A phenylalanine, the only aromatic residue of this binding site, sits in a loop of a Nif11 domain-containing protein from Burkholderiales. Around it lie helices rich in nonpolar residues, an acidic loop and a stretch containing a proline. The binder was a 121-residue nanobody, numbered here sequentially along its chain.

Target: MSQAVTAFRKFANDNPEVQRELIQITEAAQGFDLTALTALAQRENFNISVQELEAFMAEMADNDELSDFELEMVAAGTPIVCGNTGL

Starting nanobody: QVQLVESGGGSVQAGGSLRLSCAASGYTDSIIAMAWFRQAPGKGDERVAVILPGSGRTNYADSVKGRFTISQDNAKNTVYLQMNSLKPEDTALYYCASLSLGGHYLLYSNWGQGTQVTVSS

Predicted complex (target, then binder):
């Protein structure tokens, strides 16, 4: 995991307003829009590429250092494959 | 790719318990998280519980905290939802879904057909 991703994670985990914005982005996209997430990080002066964030997300299942907030982010997604909401 | 099959639903009186199972098959190496969702009549989908298979970390909706427990058996590629102290408002179609990375998007992209849970007063 890159130093930039590590720094952004700490920042987000310490900032409830940022946490709320990240949750809103995830809910609006019905998933993790990595471009929108990196744009937020860059606005806060964290130089994170989409590729760095993709690498972190790919390793997330094995990461036992995830915070409770980060786990909530994983939970905020909805199943987009159900797209027309007809179960 | 990934196939998910739910089982364990049924009818129960309020206060009762049920245990749901979700068996995953196919290319399961790409799964980052497994989740249980439910859809009640006239309501949208509600995320109930999430588990990350690698670390075992879990998260629950406030409406089920303390009553429902998500767990896994990695040897069987199966997740479970233990539902205790069931209420009529828990009546819904319960389905599991898997979170996987696709392109620049991380989505719950695979889901099962669901198993019905009915709780009568």
């Amino acid at each position: 995991m890159s130093q930039a991703v590590t720094a952004f994670r700490k920042f987000a985990n310490d900032n409830p307003e940022v946490q709320r914005e990240l949750i809103q982005i995830t809910e609006a996209a019905q998933g993790f829009d990595l471009t929108a997430l990196t744009a937020l990080a860059q606005r806060e002066n964290f130089n994170i590429s989409v590729q760095e964030l993709e690498a972190f997300m790919a390793e997330m299942a094995d990461n036992d250092e995830l915070s409770d907030f980060e786990l909530e982010m994983v939970a905020a997604g909805t199943p987009i494959v159900c797209g027309n909401t007809g179960l | 790719q990934v196939q998910l099959v739910e089982s364990g639903g049924g009818s129960v009186q309020a206060g009762g318990s049920l245990r749901l199972s979700c068996a995953a098959s196919g290319y399961t190496d790409s799964i980052i998280a497994m989740a249980w969702f439910r859809q009640a009549p006239g309501k949208g989908d509600e995320r109930v519980a999430v588990i990350l298979p690698g670390s075992g970390r879990t998260n629950y909706a406030d409406s089920v905290k303390g009553r429902f427990t998500i767990s896994q058996d990695n040897a069987k590629n199966t997740v479970y939802l233990q539902m205790n102290s069931l209420k009529p408002e828990d009546t819904a179609l319960y389905y599991c879904a898997s979170l996987s990375l696709g392109g620049h998007y991380l989505l719950y992209s695979n889901w099962g057909q669901g198993t019905q849970v009915t709780v009568s007063s």

None of these nanobodies was made or assayed, so every structure and outcome is a prediction. Each mutant was built on the best design so far, the reference, and its mutations were kept only if it replaced that reference.

## Mutant 1: positions 54 and 106

G54W/L106Y ranked worse than the starting nanobody. Gly54 in CDR2 had made a backbone hydrogen bond with target Ala61, while Leu106 in CDR3 had bonded to the backbone of target Phe32 and packed against Phe32 and Met57. The mutant could not be placed reliably, so crowding by either new ring is only a guess.

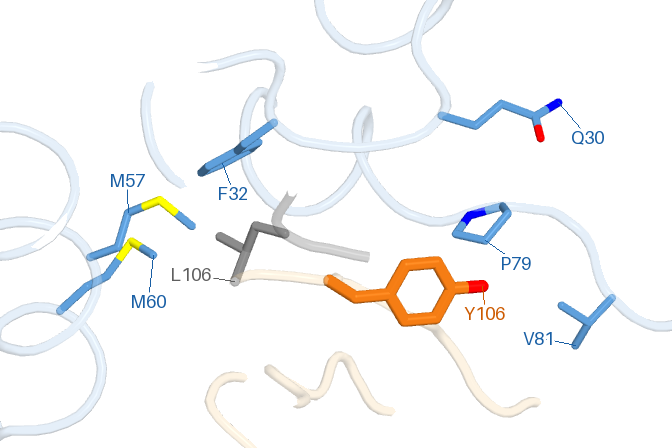
L106Y near target Phe32, Met57 and Met60, with the old side chain gray, the new one orange and target residues blue. The close-ups each come from a single predicted structure, whose polar contacts are dashed; the discussion ignores those that don't recur across predictions.

## Mutant 2: positions 99 and 106

L99M/L106V ranked better and became the reference. In CDR3, Leu99 had only grazed target Val74, whereas the flexible methionine packed against both Val74 and Phe32. The smaller Val106 preserved leucine's backbone bond and packing partners. Fuller nonpolar contact may explain the gain, though neither mutation was tried alone.

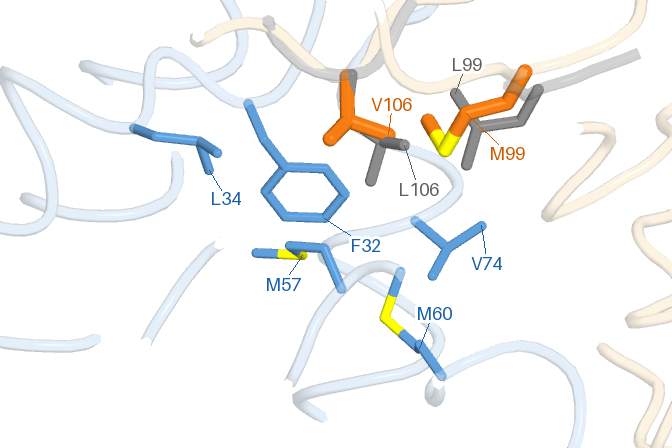
L99M and L106V with target Phe32, Met57 and Val74.

## Mutant 3: positions 32 and 57

Predicted affinity was lower for I32Y/R57K. Ile32 in CDR1 had rested on target Met60, and Arg57 in CDR2 had hydrogen-bonded to the backbone of target Leu66 and leaned on Leu71. Tyrosine is bulkier and lysine offers fewer bonding options, but no trustworthy pose emerged to show whether either mattered.

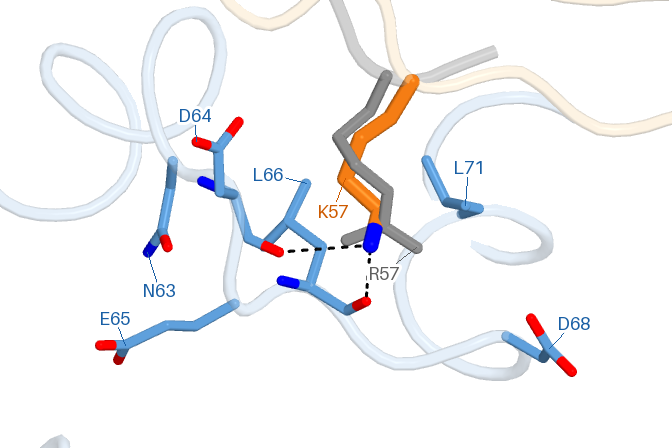
R57K beside target Leu66, Asp68 and Leu71.

## Mutant 4: positions 107 and 108

L107S/Y108F scored above the reference and replaced it. Ser107 largely gave up leucine's packing on target Gly31. Phe108 lost tyrosine's hydrogen bond to the backbone of target Val74 and shifted from Gly77 to Thr78. Elsewhere in CDR3, Leu101 reached target Met57 and Ala58, and Tyr105 bonded to the Ala29 backbone. Other contacts lapsed, but the loop may have settled better overall.

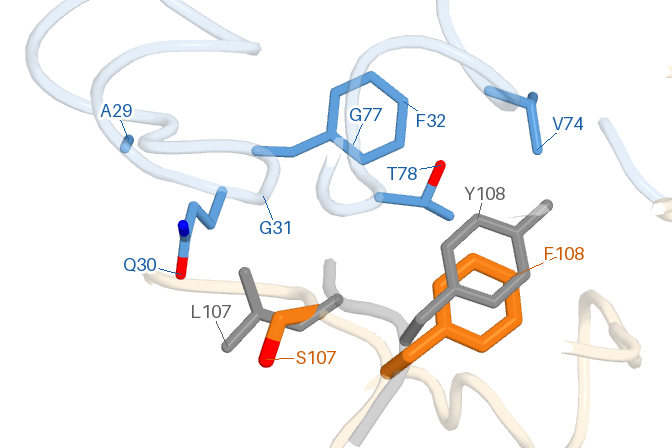
L107S and Y108F with target Gly31, Val74, Gly77 and Thr78.

## Mutant 5: positions 55 and 57

S55F/R57Q left predicted affinity about the same and was not kept. Phe55 exchanged serine's hydrogen bonds with target Ala61 for packing along Asn63, Asp64 and Glu65. Gln57 retained the bond to target Leu66 and added packing, but lost arginine's salt bridge with Asp68. Gains and losses plausibly cancelled.

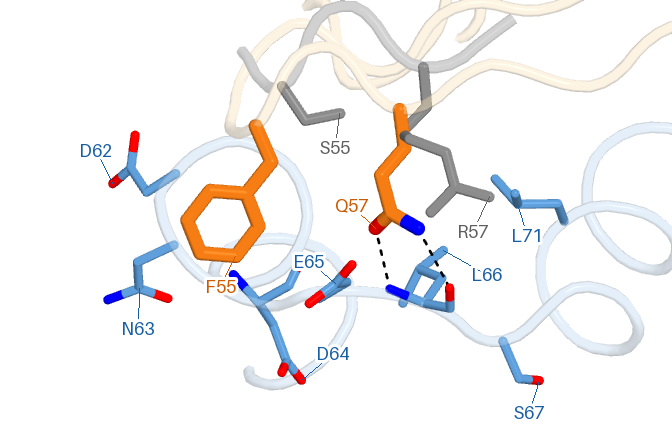
S55F and R57Q along target Asn63, Asp64, Glu65 and Leu66.

## Mutant 6: position 58

With T58N, the ranking hardly moved and the reference stayed. Threonine and asparagine both merely brushed target Leu71, as might be expected of a CDR2 position at the edge of the interface.

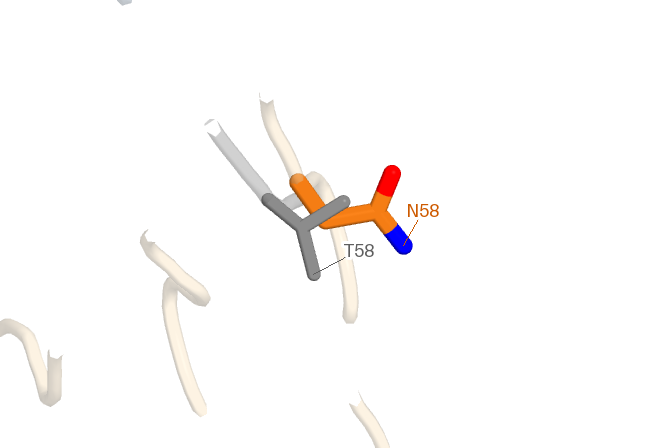
T58N, with no target residue close enough to draw.

## Mutant 7: positions 58 and 105

T58G/Y105S scored below the reference. Position 58 remained peripheral. Tyr105, however, had packed on target Ala29, Gly31 and Asp33 and bonded to the backbones of Ala29 and Gln30, whereas serine only skimmed Phe32. Losing the ring's reach is the likelier cause, although glycine could also have loosened CDR2.

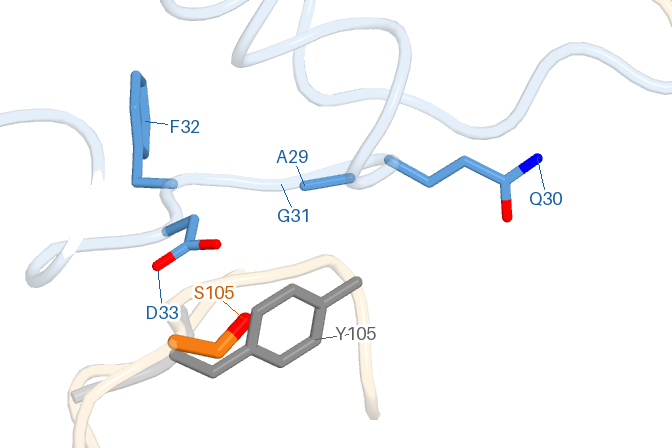
Y105S beside the target stretch from Ala29 to Asp33.

## Mutant 8: positions 54 and 104

G54F/H104F ranked worse. In CDR3, Phe104 kept histidine's backbone bond with target Leu34 and its packing on Val50. Phe54 packed on target Ala61 and Asp62, but the bonds to Ala61 from binder positions 54 and 55 disappeared. Together with mutant 1, this suggests that position 54 has little room for a ring.

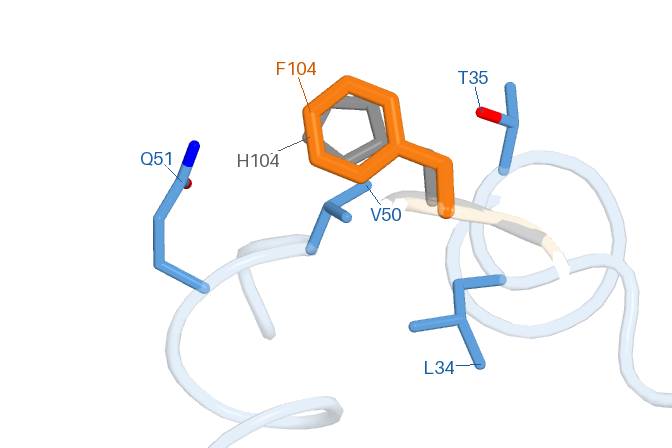
H104F near target Leu34 and Val50.

## Mutant 9: positions 55 and 102

Predicted affinity was higher for S55F/G102R, which became the reference. Phe55 again traded hydrogen bonds for packing, now on target Asp62, Asn63 and Asp64. Gly102 in CDR3 had been just within reach of target Glu54, yet arginine found no lasting partner. Binder Leu52 and Pro53 gained contact with target Met60 and Ala61, while Leu101 moved to Glu54. Since S55F also appeared in the neutral mutant 5, its own contribution is uncertain.

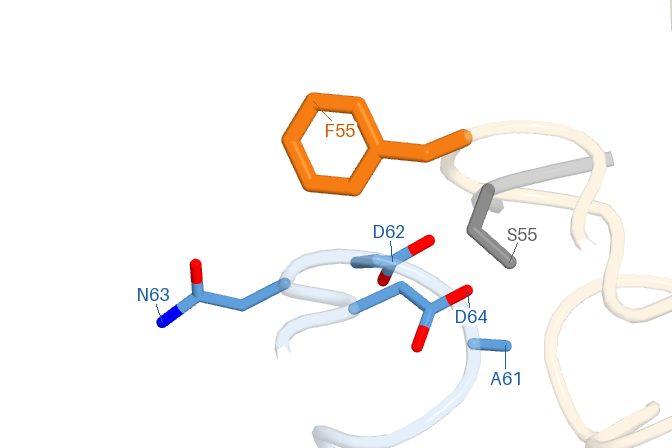
S55F beside target Ala61, Asp62, Asn63 and Asp64.

## Mutant 10: position 108

F108S ranked far worse. Phe108 had been lying against target Pro79, and with serine there was no dependable pose. Aromatic rings stack well on proline, and this single mutation suggests that the ring was an anchor a small polar residue could not replace.

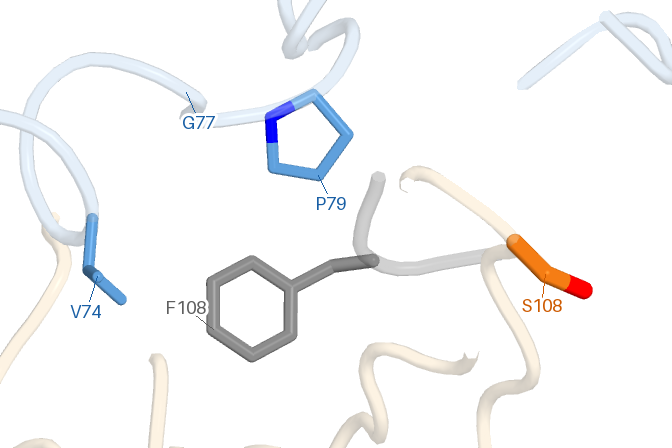
F108S laid onto the earlier design's pose, near target Val74, Gly77 and Pro79.

## Mutant 11: positions 32 and 106

I32T/V106F was predicted to destabilize the complex greatly. Binder Ile32 had packed on target Met57 and Met60, but threonine reached only Ala58. Phe106 kept valine's backbone bond and its contacts with target Phe32, Leu34 and Met57. Lost nonpolar cover on the methionines could be responsible, as could a ring squeezed into valine's space.

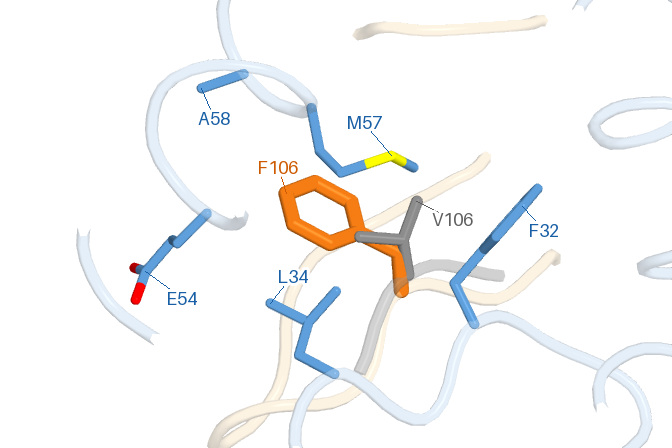
V106F among target Phe32, Leu34 and Met57.

## Mutant 12: positions 57 and 59

R57Q/N59V scored above the reference and took its place. Gln57 again lost the salt bridge to target Asp68 while holding the Leu66 bond and packing on Glu65, Leu66 and Leu71. Its CDR2 neighbor Asn59 had scarcely met target Ala75, but valine packed on Leu71. That nonpolar pairing is a plausible source of the gain, as is the added contact of binder Phe55 with target Glu65.

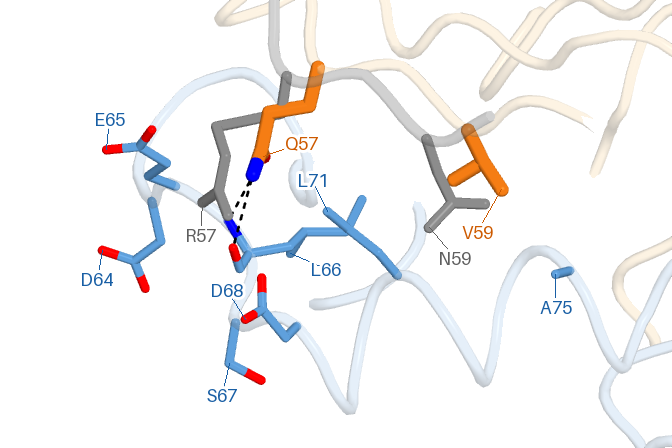
R57Q and N59V with target Glu65, Leu66, Asp68 and Leu71.

## Mutant 13: positions 59 and 106

Predicted affinity was much lower for V59N/L106L's two reversions, V59N/V106L. Asn59 gave up firm packing on target Leu71. Leu106 held on to target Phe32 and Met57 but lacked valine's contact with Leu34. Both positions may suit a compact, branched hydrophobe, though their effects could not be separated.

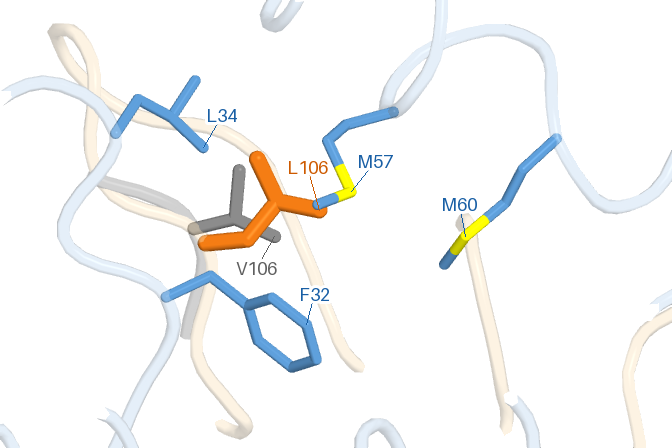
V106L with target Phe32, Leu34 and Met57.

## Mutant 14: position 109

S109L was predicted to stabilize the complex and became the reference. Neither serine nor leucine at this CDR3 position touched the target consistently. Nearby, binder Ser107 gained a hydrogen bond to the backbone of target Gln30, so the benefit may have come indirectly, through the loop's shape.

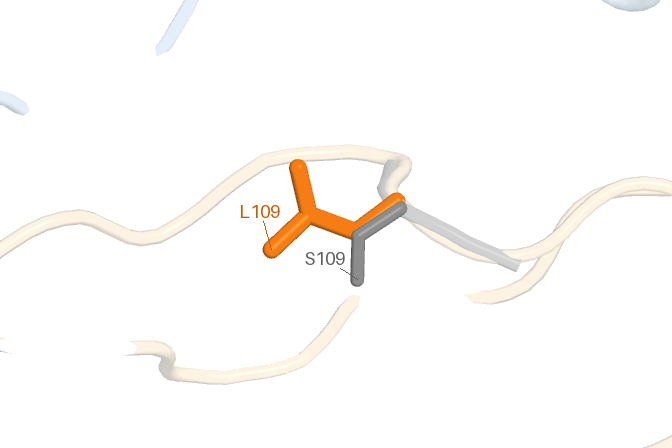
S109L, with no target residue near enough to show.

## Mutant 15: positions 50 and 55

V50D/F55M ranked worse. Of Phe55's contacts with target Asn63, Asp64 and Glu65, methionine kept only the last. In CDR2, Asp50 made little contact, like valine before it, but put a charge near nonpolar target Val74 and Ala75. Either change might have outweighed the bonds regained with target Ala61 and Ala75.

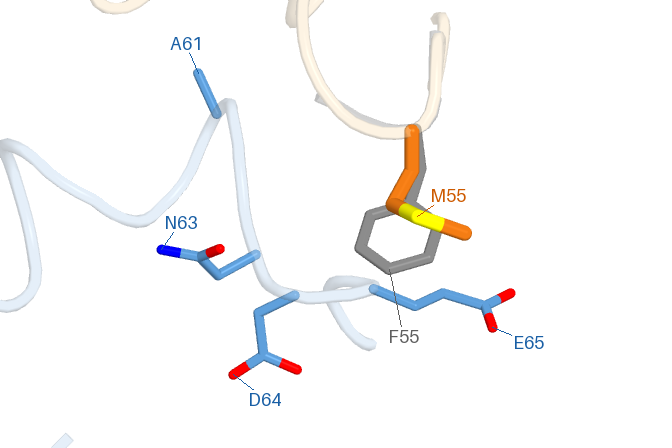
F55M beside target Asn63, Asp64 and Glu65.

## Mutant 16: positions 107 and 108

S107F/F108G scored far below the reference. It removed both the serine that bonded to target Gln30 and the ring on target Pro79, and no convincing pose was found. As in mutant 10, position 108 had lost its ring, and a phenylalanine next door apparently could not compensate.

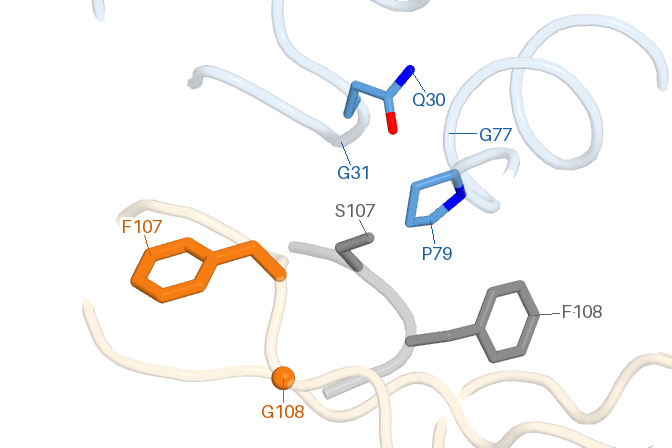
S107F and F108G near target Gln30, Gly31 and Pro79.

## Mutant 17: positions 59 and 107

For V59A/S107E, predicted affinity was far lower. Alanine lost valine's packing on target Leu71, and glutamate lost serine's bond to target Gln30. Binder Gln57, Tyr105 and Phe108 also let go of Leu71, Gln30 and Pro79, respectively. Alanine was probably too short, and a negative charge may be unwelcome beside this acidic target.

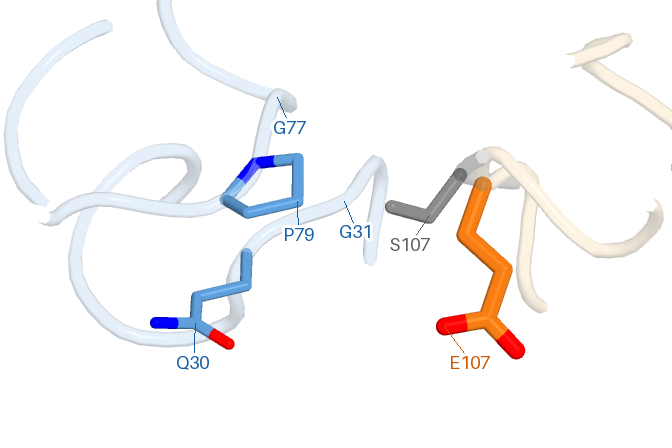
S107E near target Gln30 and Gly31.

## Mutant 18: positions 52 and 101

L52W/L101K ranked far worse. In CDR2, Trp52 kept leucine's contact with target Leu66 but swapped Met60 for Val74. Lys101 still packed on target Glu54 and added a salt bridge, while binder His104 lost its own bond to Glu54. Binder Phe55 and Tyr105 shed contacts too, suggesting a disturbed fit that the new charge pair could not offset.

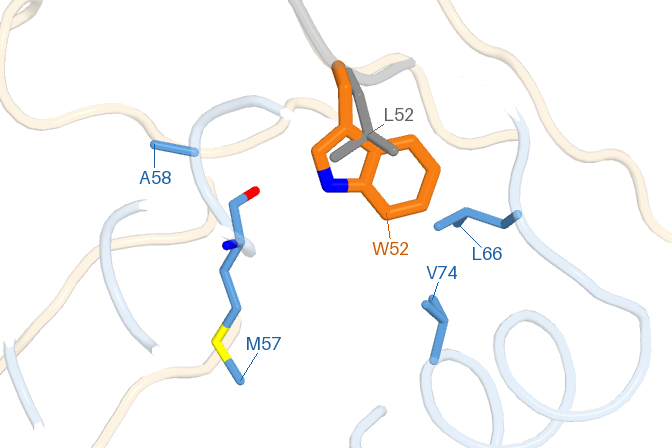
L52W with the old binder laid onto the new pose, near target Met57, Leu66 and Val74.

## What the target wants

Mutant 14 was the best design overall. Carrying S55F/R57Q/N59V/L99M/G102R/L106V/L107S/Y108F/S109L, it ranked far better than the start, with a confidently modelled interface.

Final nanobody: QVQLVESGGGSVQAGGSLRLSCAASGYTDSIIAMAWFRQAPGKGDERVAVILPGFGQTVYADSVKGRFTISQDNAKNTVYLQMNSLKPEDTALYYCASMSLRGHYVSFLNWGQGTQVTVSS

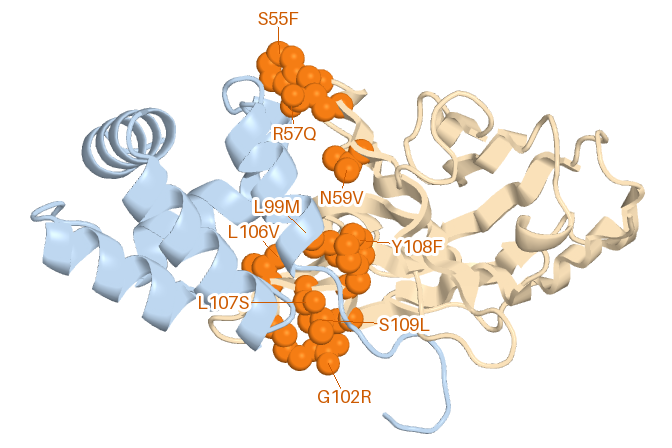
The final complex, with the target pale blue, the binder pale orange and side chains that differ from the start as orange spheres.

The predictions favor a CDR3 that holds the target's backbone, with binder His104 and Val106 bonding to target Leu34 and Phe32, and Tyr105 and Ser107 to Gln30. They favor a large aromatic residue at binder position 105, a compact hydrophobe at 106, a small polar residue at 107 and methionine at 99 against target Phe32. The clearest need is at 108, where phenylalanine covered target Pro79 alongside framework Phe37 and Trp111. Leucine at 109 was preferred despite making no steady contact.

In the other loops, the predictions favor aliphatic side chains at binder positions 32, 52 and 59, facing target Met60, Leu66 and Leu71. A ring at 55 and glutamine at 57 suited the acidic loop, and the salt bridge to target Asp68 was dispensable.

The mutations to avoid are those that shrink binder positions 105 or 108, put bulky rings at 52, 54 or 106, or place acids at 50 or 107. Apart from F108S, these were tried only in pairs, so each warning is provisional.